Redesigning a minibinder for a bacterial DUF5615 protein

The surface this binder covers, on a bacterial DUF5615 domain-containing protein, has an exposed strand at its center. To one side lie a helix and a loop bearing a tryptophan, and to the other a second helix and a loop bearing an arginine. The 89-residue minibinder lays its fourth strand along the target's strand and rests its second and third helices near the tryptophan.

Target sequence: MKRLLPDQGLPRSAASLLTQSGWDVIHVSEIGMSRADDVDVLSRGRAEGRICVTLDADFHALLATSGERTPSVIRIRKEGLDAVNPNHS

Starting binder: SIARRKIADALEKLKKKYKNIKIHPAYREGDTVHYVGSFRGNRIPFDIKVYSDGGLNRILILDYEILKNLAKKDKKTKELLDDIFDLFQ

Structure prediction before any mutation:
Amino acid sequence: MKRLLPDQGLPRSAASLLTQSGWDVIHVSEIGMSRADDVDVLSRGRAEGRICVTLDADFHALLATSGERTPSVIRIRKEGLDAVNPNHS
Amino acid sequence: SIARRKIADALEKLKKKYKNIKIHPAYREGDTVHYVGSFRGNRIPFDIKVYSDGGLNRILILDYEILKNLAKKDKKTKELLDDIFDLFQ
Repeated sequence: MKRLLPDQGLPRSAASLLTQSGWDVIHVSEIGMSRADDVDVLSRGRAEGRICVTLDADFHALLATSGERTPSVIRIRKEGLDAVNPNHS
Repeated sequence: SIARRKIADALEKLKKKYKNIKIHPAYREGDTVHYVGSFRGNRIPFDIKVYSDGGLNRILILDYEILKNLAKKDKKTKELLDDIFDLFQ
């Protein structure tokens, strides 16, 4: 079973959809991290072996800048912006 | 490149399992290779970034449309995500 850690940017209702789909989901608001910095969310996901889920591109940039290769990240892009653009930053 | 071969093999399995899926390498970005894909006749785009040296963790980029399909209880979308998440350990 995949274990996920959605950050505050992902709505609780979206996290509930992921849970209802059969994944092990803990939203940052459930562990007192609603106002945690992205670095702390990444560190928590790394420590607990959870995939971070976010709407924000900053997680990818932080991993690239720090040279850290964990945790894995799922970024969900908002529809209607540049969804068909080959450069999905 | 053992992890690179494992990713390529996994992507080939996805292409055999799902008739409506496209996945191809698109470009390199620093230490990563960016795969571009679509599911259900280009209606569900997704991207996968993997480390070119075979690192274990990955970055998955999904459009928000995925959440709409999960809310509709679309079994094929859930099944595809399960298979893709297997690449993330």

None of these binders has been made or tested, so every structure and outcome here is computed. Each candidate is compared with the parent sequence, the best design up to that point.

The first candidate is L60F+L81P. The binder's L60 pairs its backbone with target V73 and R75, while its L81 rests against target W23. The thing to know about this pair is that it greatly weakens the predicted interaction. No reliable bound arrangement emerges. Proline may disrupt the third helix, or phenylalanine may crowd the strand, but their effects cannot be separated.

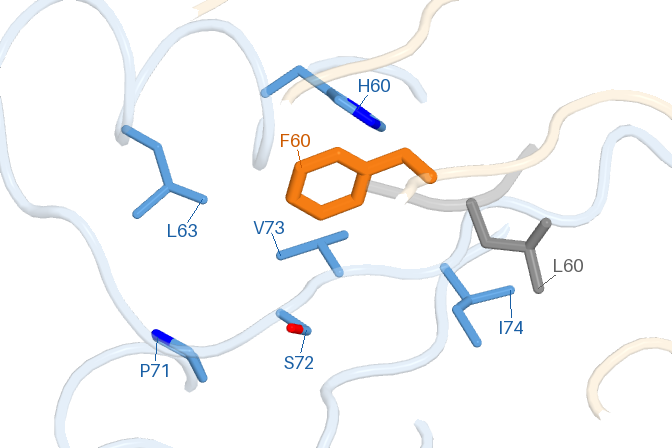
L60F near target V73 and I74, with the old side chain in gray, the new one in orange and target residues in blue. These views use one predicted model apiece and draw its polar contacts as dashes; the text goes by what most predictions agree on, which may be fewer bonds.

L70N replaces a leucine in the binder's second helix that also leans on target W23. Predicted binding after this substitution is reduced. The asparagine hydrogen bonds to target S21, but both it and binder K78 lose touch with W23. A polar contact is probably poor compensation for uncovering a large aromatic ring.

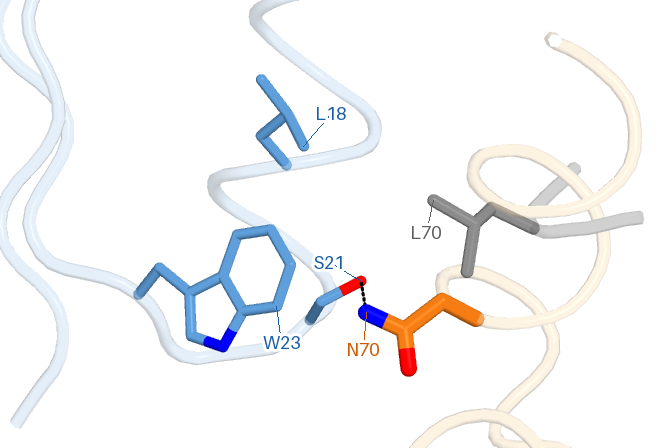
L70N beside target L18, S21 and W23.

S38N+F85I changes binder S38, which has no lasting target contact, and F85, which sits against target I74. This variant's predicted affinity is higher, and it becomes the parent sequence. I85 touches target K2, I51 and I74, while N38 still makes no steady contact. The broader packing could help, but neither substitution can be credited alone.

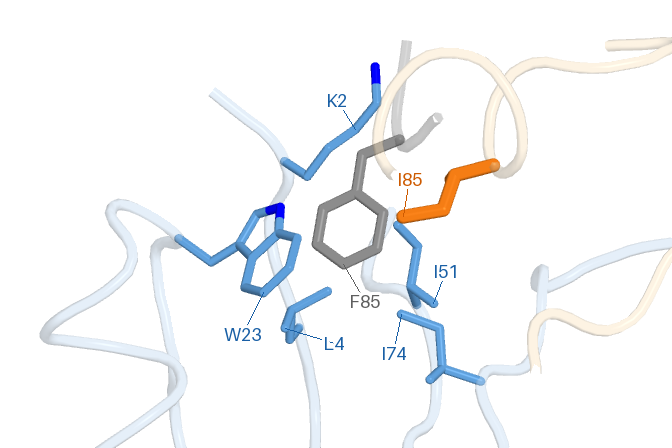
F85I among target K2, L4, W23, I51 and I74.

D82T alters a third-helix aspartate that lies against target K2 and hydrogen bonds to target W23. For this binder, the substitution severely hinders predicted binding. Threonine keeps the K2 contact but loses the hydrogen bond. Aspartate likely suits this spot because it can accept a bond from the tryptophan's ring NH while placing negative charge near the lysine.

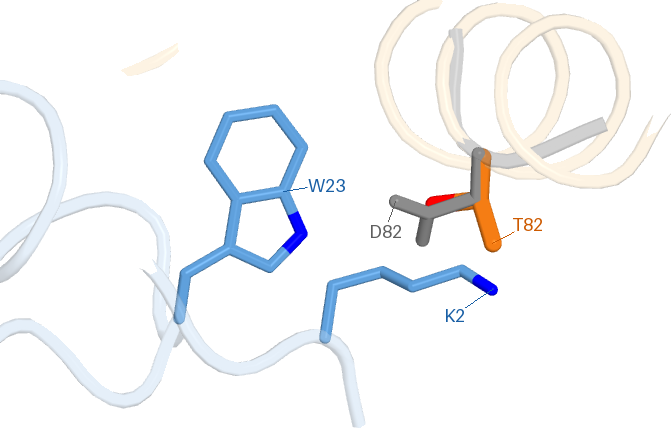
D82T next to target K2 and W23.

I61D puts an acid on the binder's fourth strand, where isoleucine only grazes target R75 and R77. Honestly, the mutant looks like a wash in the predictions, and the parent sequence stays. D61 forms salt bridges with both arginines. Such exposed charge pairs may barely repay the cost of shedding water and giving up a good strand-forming residue.

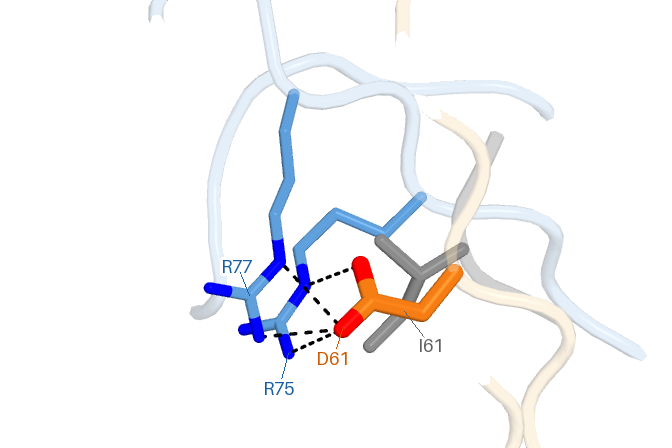
I61D facing target R75 and R77.

R58V, on the same strand, removes an arginine that hydrogen bonds to target S72. The change seems to help predicted binding and is carried forward. V58 pairs its backbone with target V73, binder Y51 gains packing and a backbone hydrogen bond at target E68, and binder N57 settles against target R69. Although two contacts elsewhere fade, compact, branched valine plausibly seats this end of the strand better.

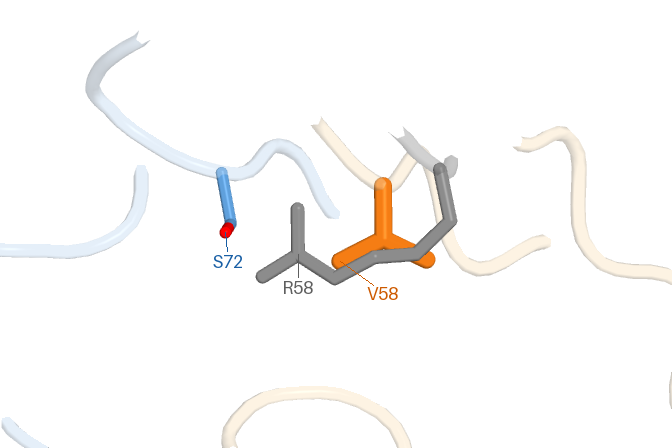
R58V beside target S72.

K78R swaps a third-helix lysine that lies across target S21, G22 and W23. The thing to know about K78R is that it weakens the modelled interaction. Arginine still touches W23 and hydrogen bonds to the S21 backbone, but binder Y51 and N57 lose their hydrogen bonds to target E68 and R69. The bulkier tip may nudge the binder enough to loosen that distant loop.

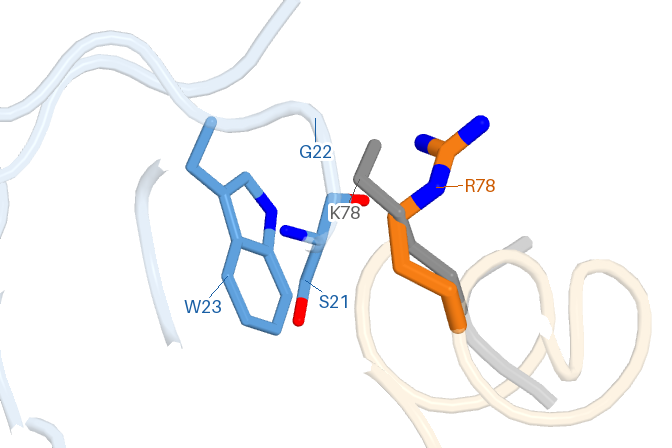
K78R alongside target S21, G22 and W23.

V58Y puts an aromatic ring in place of the valine paired with target V73. Binding is predicted to fall. Tyrosine keeps the pairing and adds packing and a backbone hydrogen bond at target S72, yet binder Y51 lets go of target E68. The larger residue may shift how the strand sits.

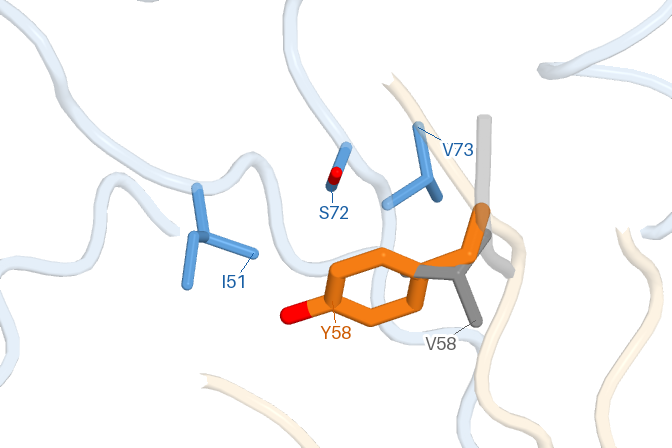
V58Y near target I51, S72 and V73.

V58S tries a small polar residue in place of that same V73-paired valine. Against the parent sequence, its computed affinity is lower. Serine also keeps the pairing and gains a backbone hydrogen bond with target S72, while binder Y51 loses target E68 and binder K49 loses target A64. Since both larger and smaller residues trail valine, its branched, nonpolar shape probably matters more than bonding to S72.

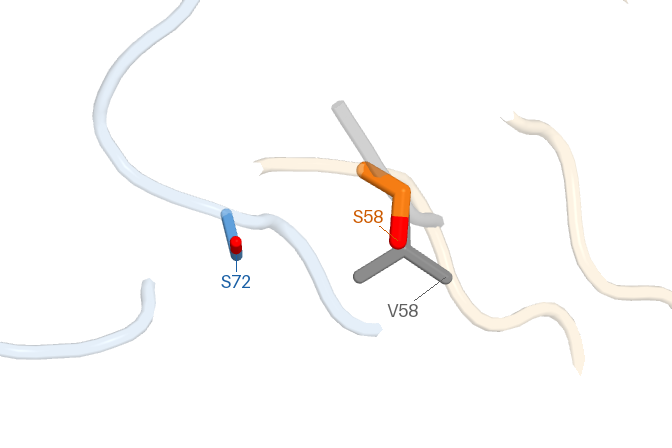
V58S beside target S72.

L62A+L67M changes two binder leucines. L62 packs against target I74 and I76 and pairs its backbone with R75 and R77, while L67 contacts target A14, L17 and L18. For this binder, the combination is expected to hinder binding badly. The binder shifts, and A62 merely brushes R77, whereas M67 keeps the helix contacts and adds target I76. Losing the leucine anchor at 62 is the likelier cause, though it is not tested alone.

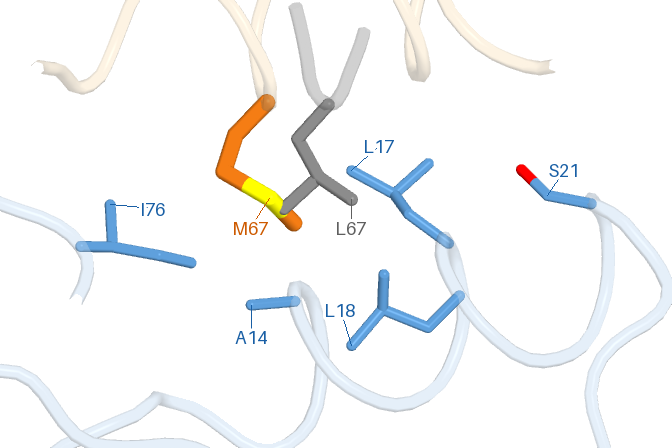
L67M among target A14, L17, L18, S21 and I76.

D53L+I59S replaces a loop aspartate that forms a salt bridge with target R69 and a strand isoleucine that packs against target H60 and V73. Honestly, this mutant looks like a big step backward in predicted binding. L53 finds no stable partner, and S59 trades its packing for a hydrogen bond to H60. Either the lost charge pair or the lost hydrophobic contact could be responsible.

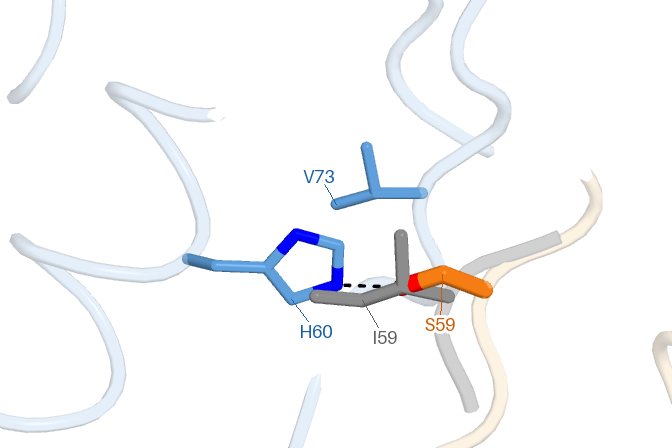
I59S near target H60 and V73.

I85F restores the binder's original phenylalanine, at a point where isoleucine touches target K2 and I51. The change seems to help computed binding, giving a new parent sequence. The ring spans target I51, S72 and I74, probably filling this patch more completely. The earlier gain from S38N+F85I may therefore have come from N38, or the preference at 85 may have changed with R58V.

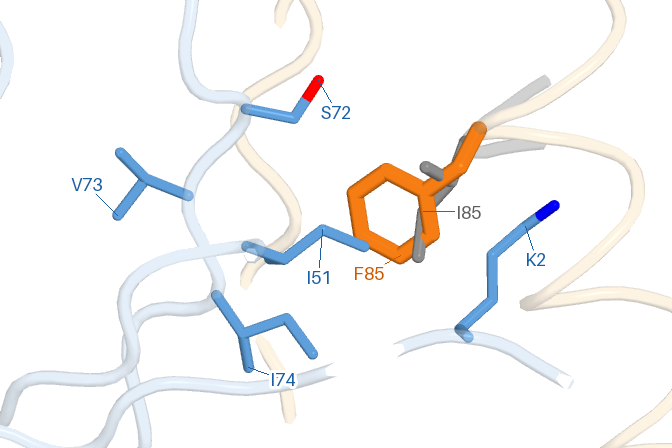
I85F among target K2, I51, S72, V73 and I74.

L60M+F85Y alters two binder residues that both contact target I74, with L60 also paired to target V73 and R75, and F85 touching target I51 and S72. The thing to know here is that the predicted interaction weakens. Methionine keeps the backbone pairing but loses I74, while tyrosine keeps the ring's contacts and hydrogen bonds to the V73 backbone. Lost packing or a partly buried hydroxyl might each carry a cost.

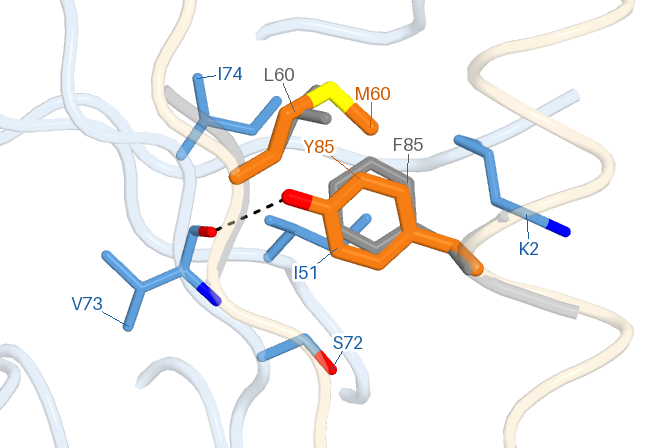
F85Y and L60M with target K2, I51, S72, V73 and I74.

L60T changes only the strand leucine that pairs with target V73 and R75 and touches I74. Predicted binding afterward is sharply reduced. Threonine retains all those contacts, although binder I59 stops packing on target V73 and binder Y51 on target E68. The contacts do not fully explain so large a drop; leucine's nonpolar bulk may be needed here.

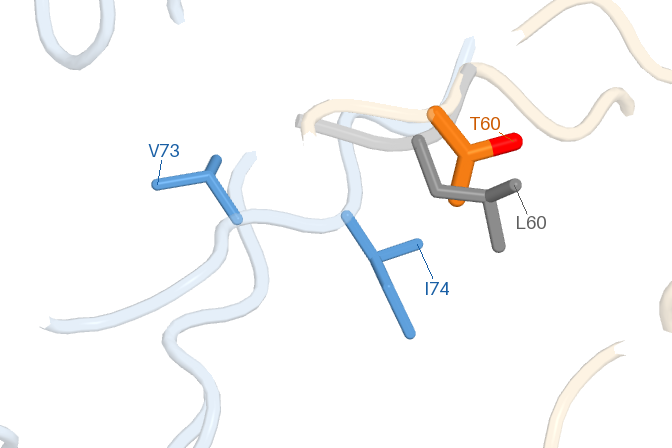
L60T beside target V73 and I74.

A71D replaces a second-helix alanine that sits against target L17 and makes a backbone hydrogen bond with target S21. This variant's modelled affinity is far lower. Aspartate still touches L17, but the S21 bond disappears, as do binder Y51's contacts with target E68 and R69. A charged group is probably hard to accommodate so close to a leucine.

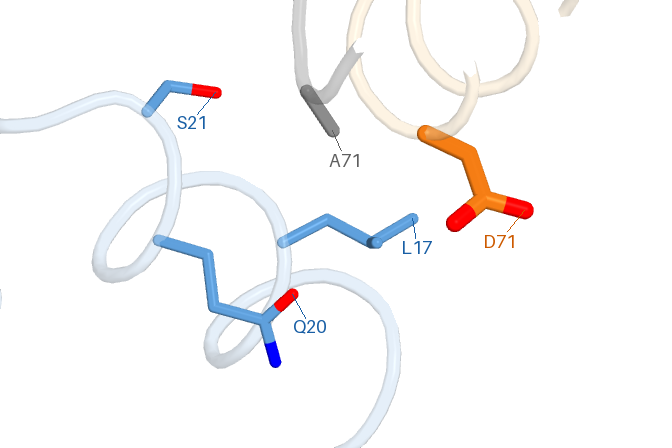
A71D facing target L17, Q20 and S21.

Y51F removes the hydroxyl from a third-strand tyrosine that packs against target E68 and R69 and hydrogen bonds to the E68 backbone. For this binder, the substitution is predicted to be roughly neutral, so tyrosine stays. Phenylalanine loses the hydrogen bond but lies along target G67, E68 and R69, suggesting that the ring does most of the work.

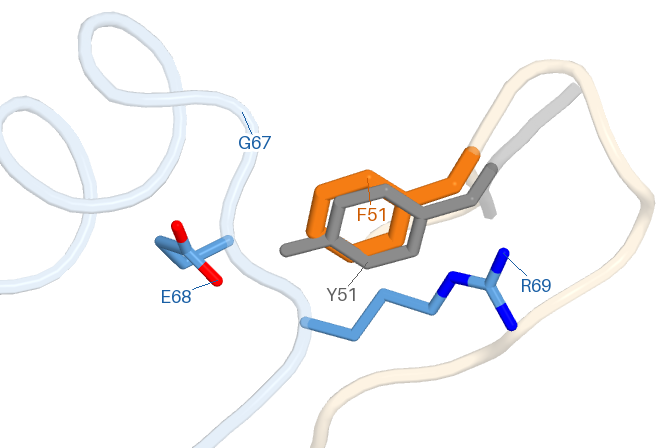
Y51F along target G67, E68 and R69.

The best design overall is the starting binder with S38N+R58V, position 85 having returned to phenylalanine. It is predicted to bind far better than the start, and its interface is modelled with confidence.

Final binder: SIARRKIADALEKLKKKYKNIKIHPAYREGDTVHYVGNFRGNRIPFDIKVYSDGGLNVILILDYEILKNLAKKDKKTKELLDDIFDLFQ

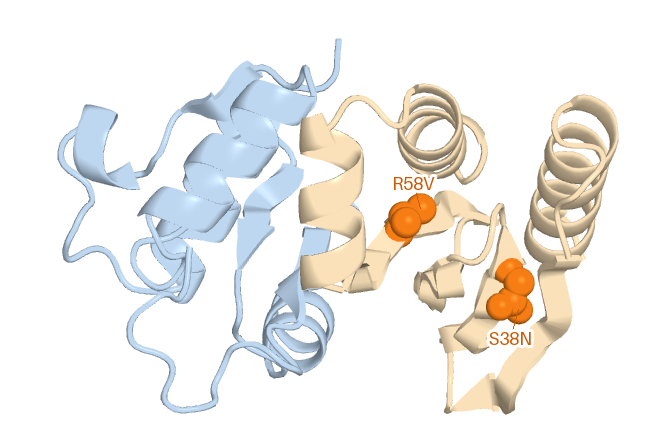
The whole final complex, with the target in pale blue, the binder in pale orange and the side chains that differ from the start as orange spheres.

The predictions favor a binder strand that pairs with target V73, R75 and R77 and carries nonpolar side chains: valine at 58, leucine at 60 and, on evidence from double substitutions, isoleucine at 59 and leucine at 62. Around target W23, they favor binder L70 and K78 for packing and D82 for its hydrogen bond. Small A71 suits the target helix, and F85 suits the patch at target I51 and I74. The target's E68–R69 loop accepts either tyrosine or phenylalanine at binder 51, with binder D53 supplying a salt bridge.

The main thing to avoid is trading close nonpolar packing for polar side chains, particularly at binder positions 58, 60, 70 and 71. New hydrogen bonds to target S21 or S72 do not rescue such trades in the predictions, and even two added salt bridges from binder position 61 leave expected binding about the same.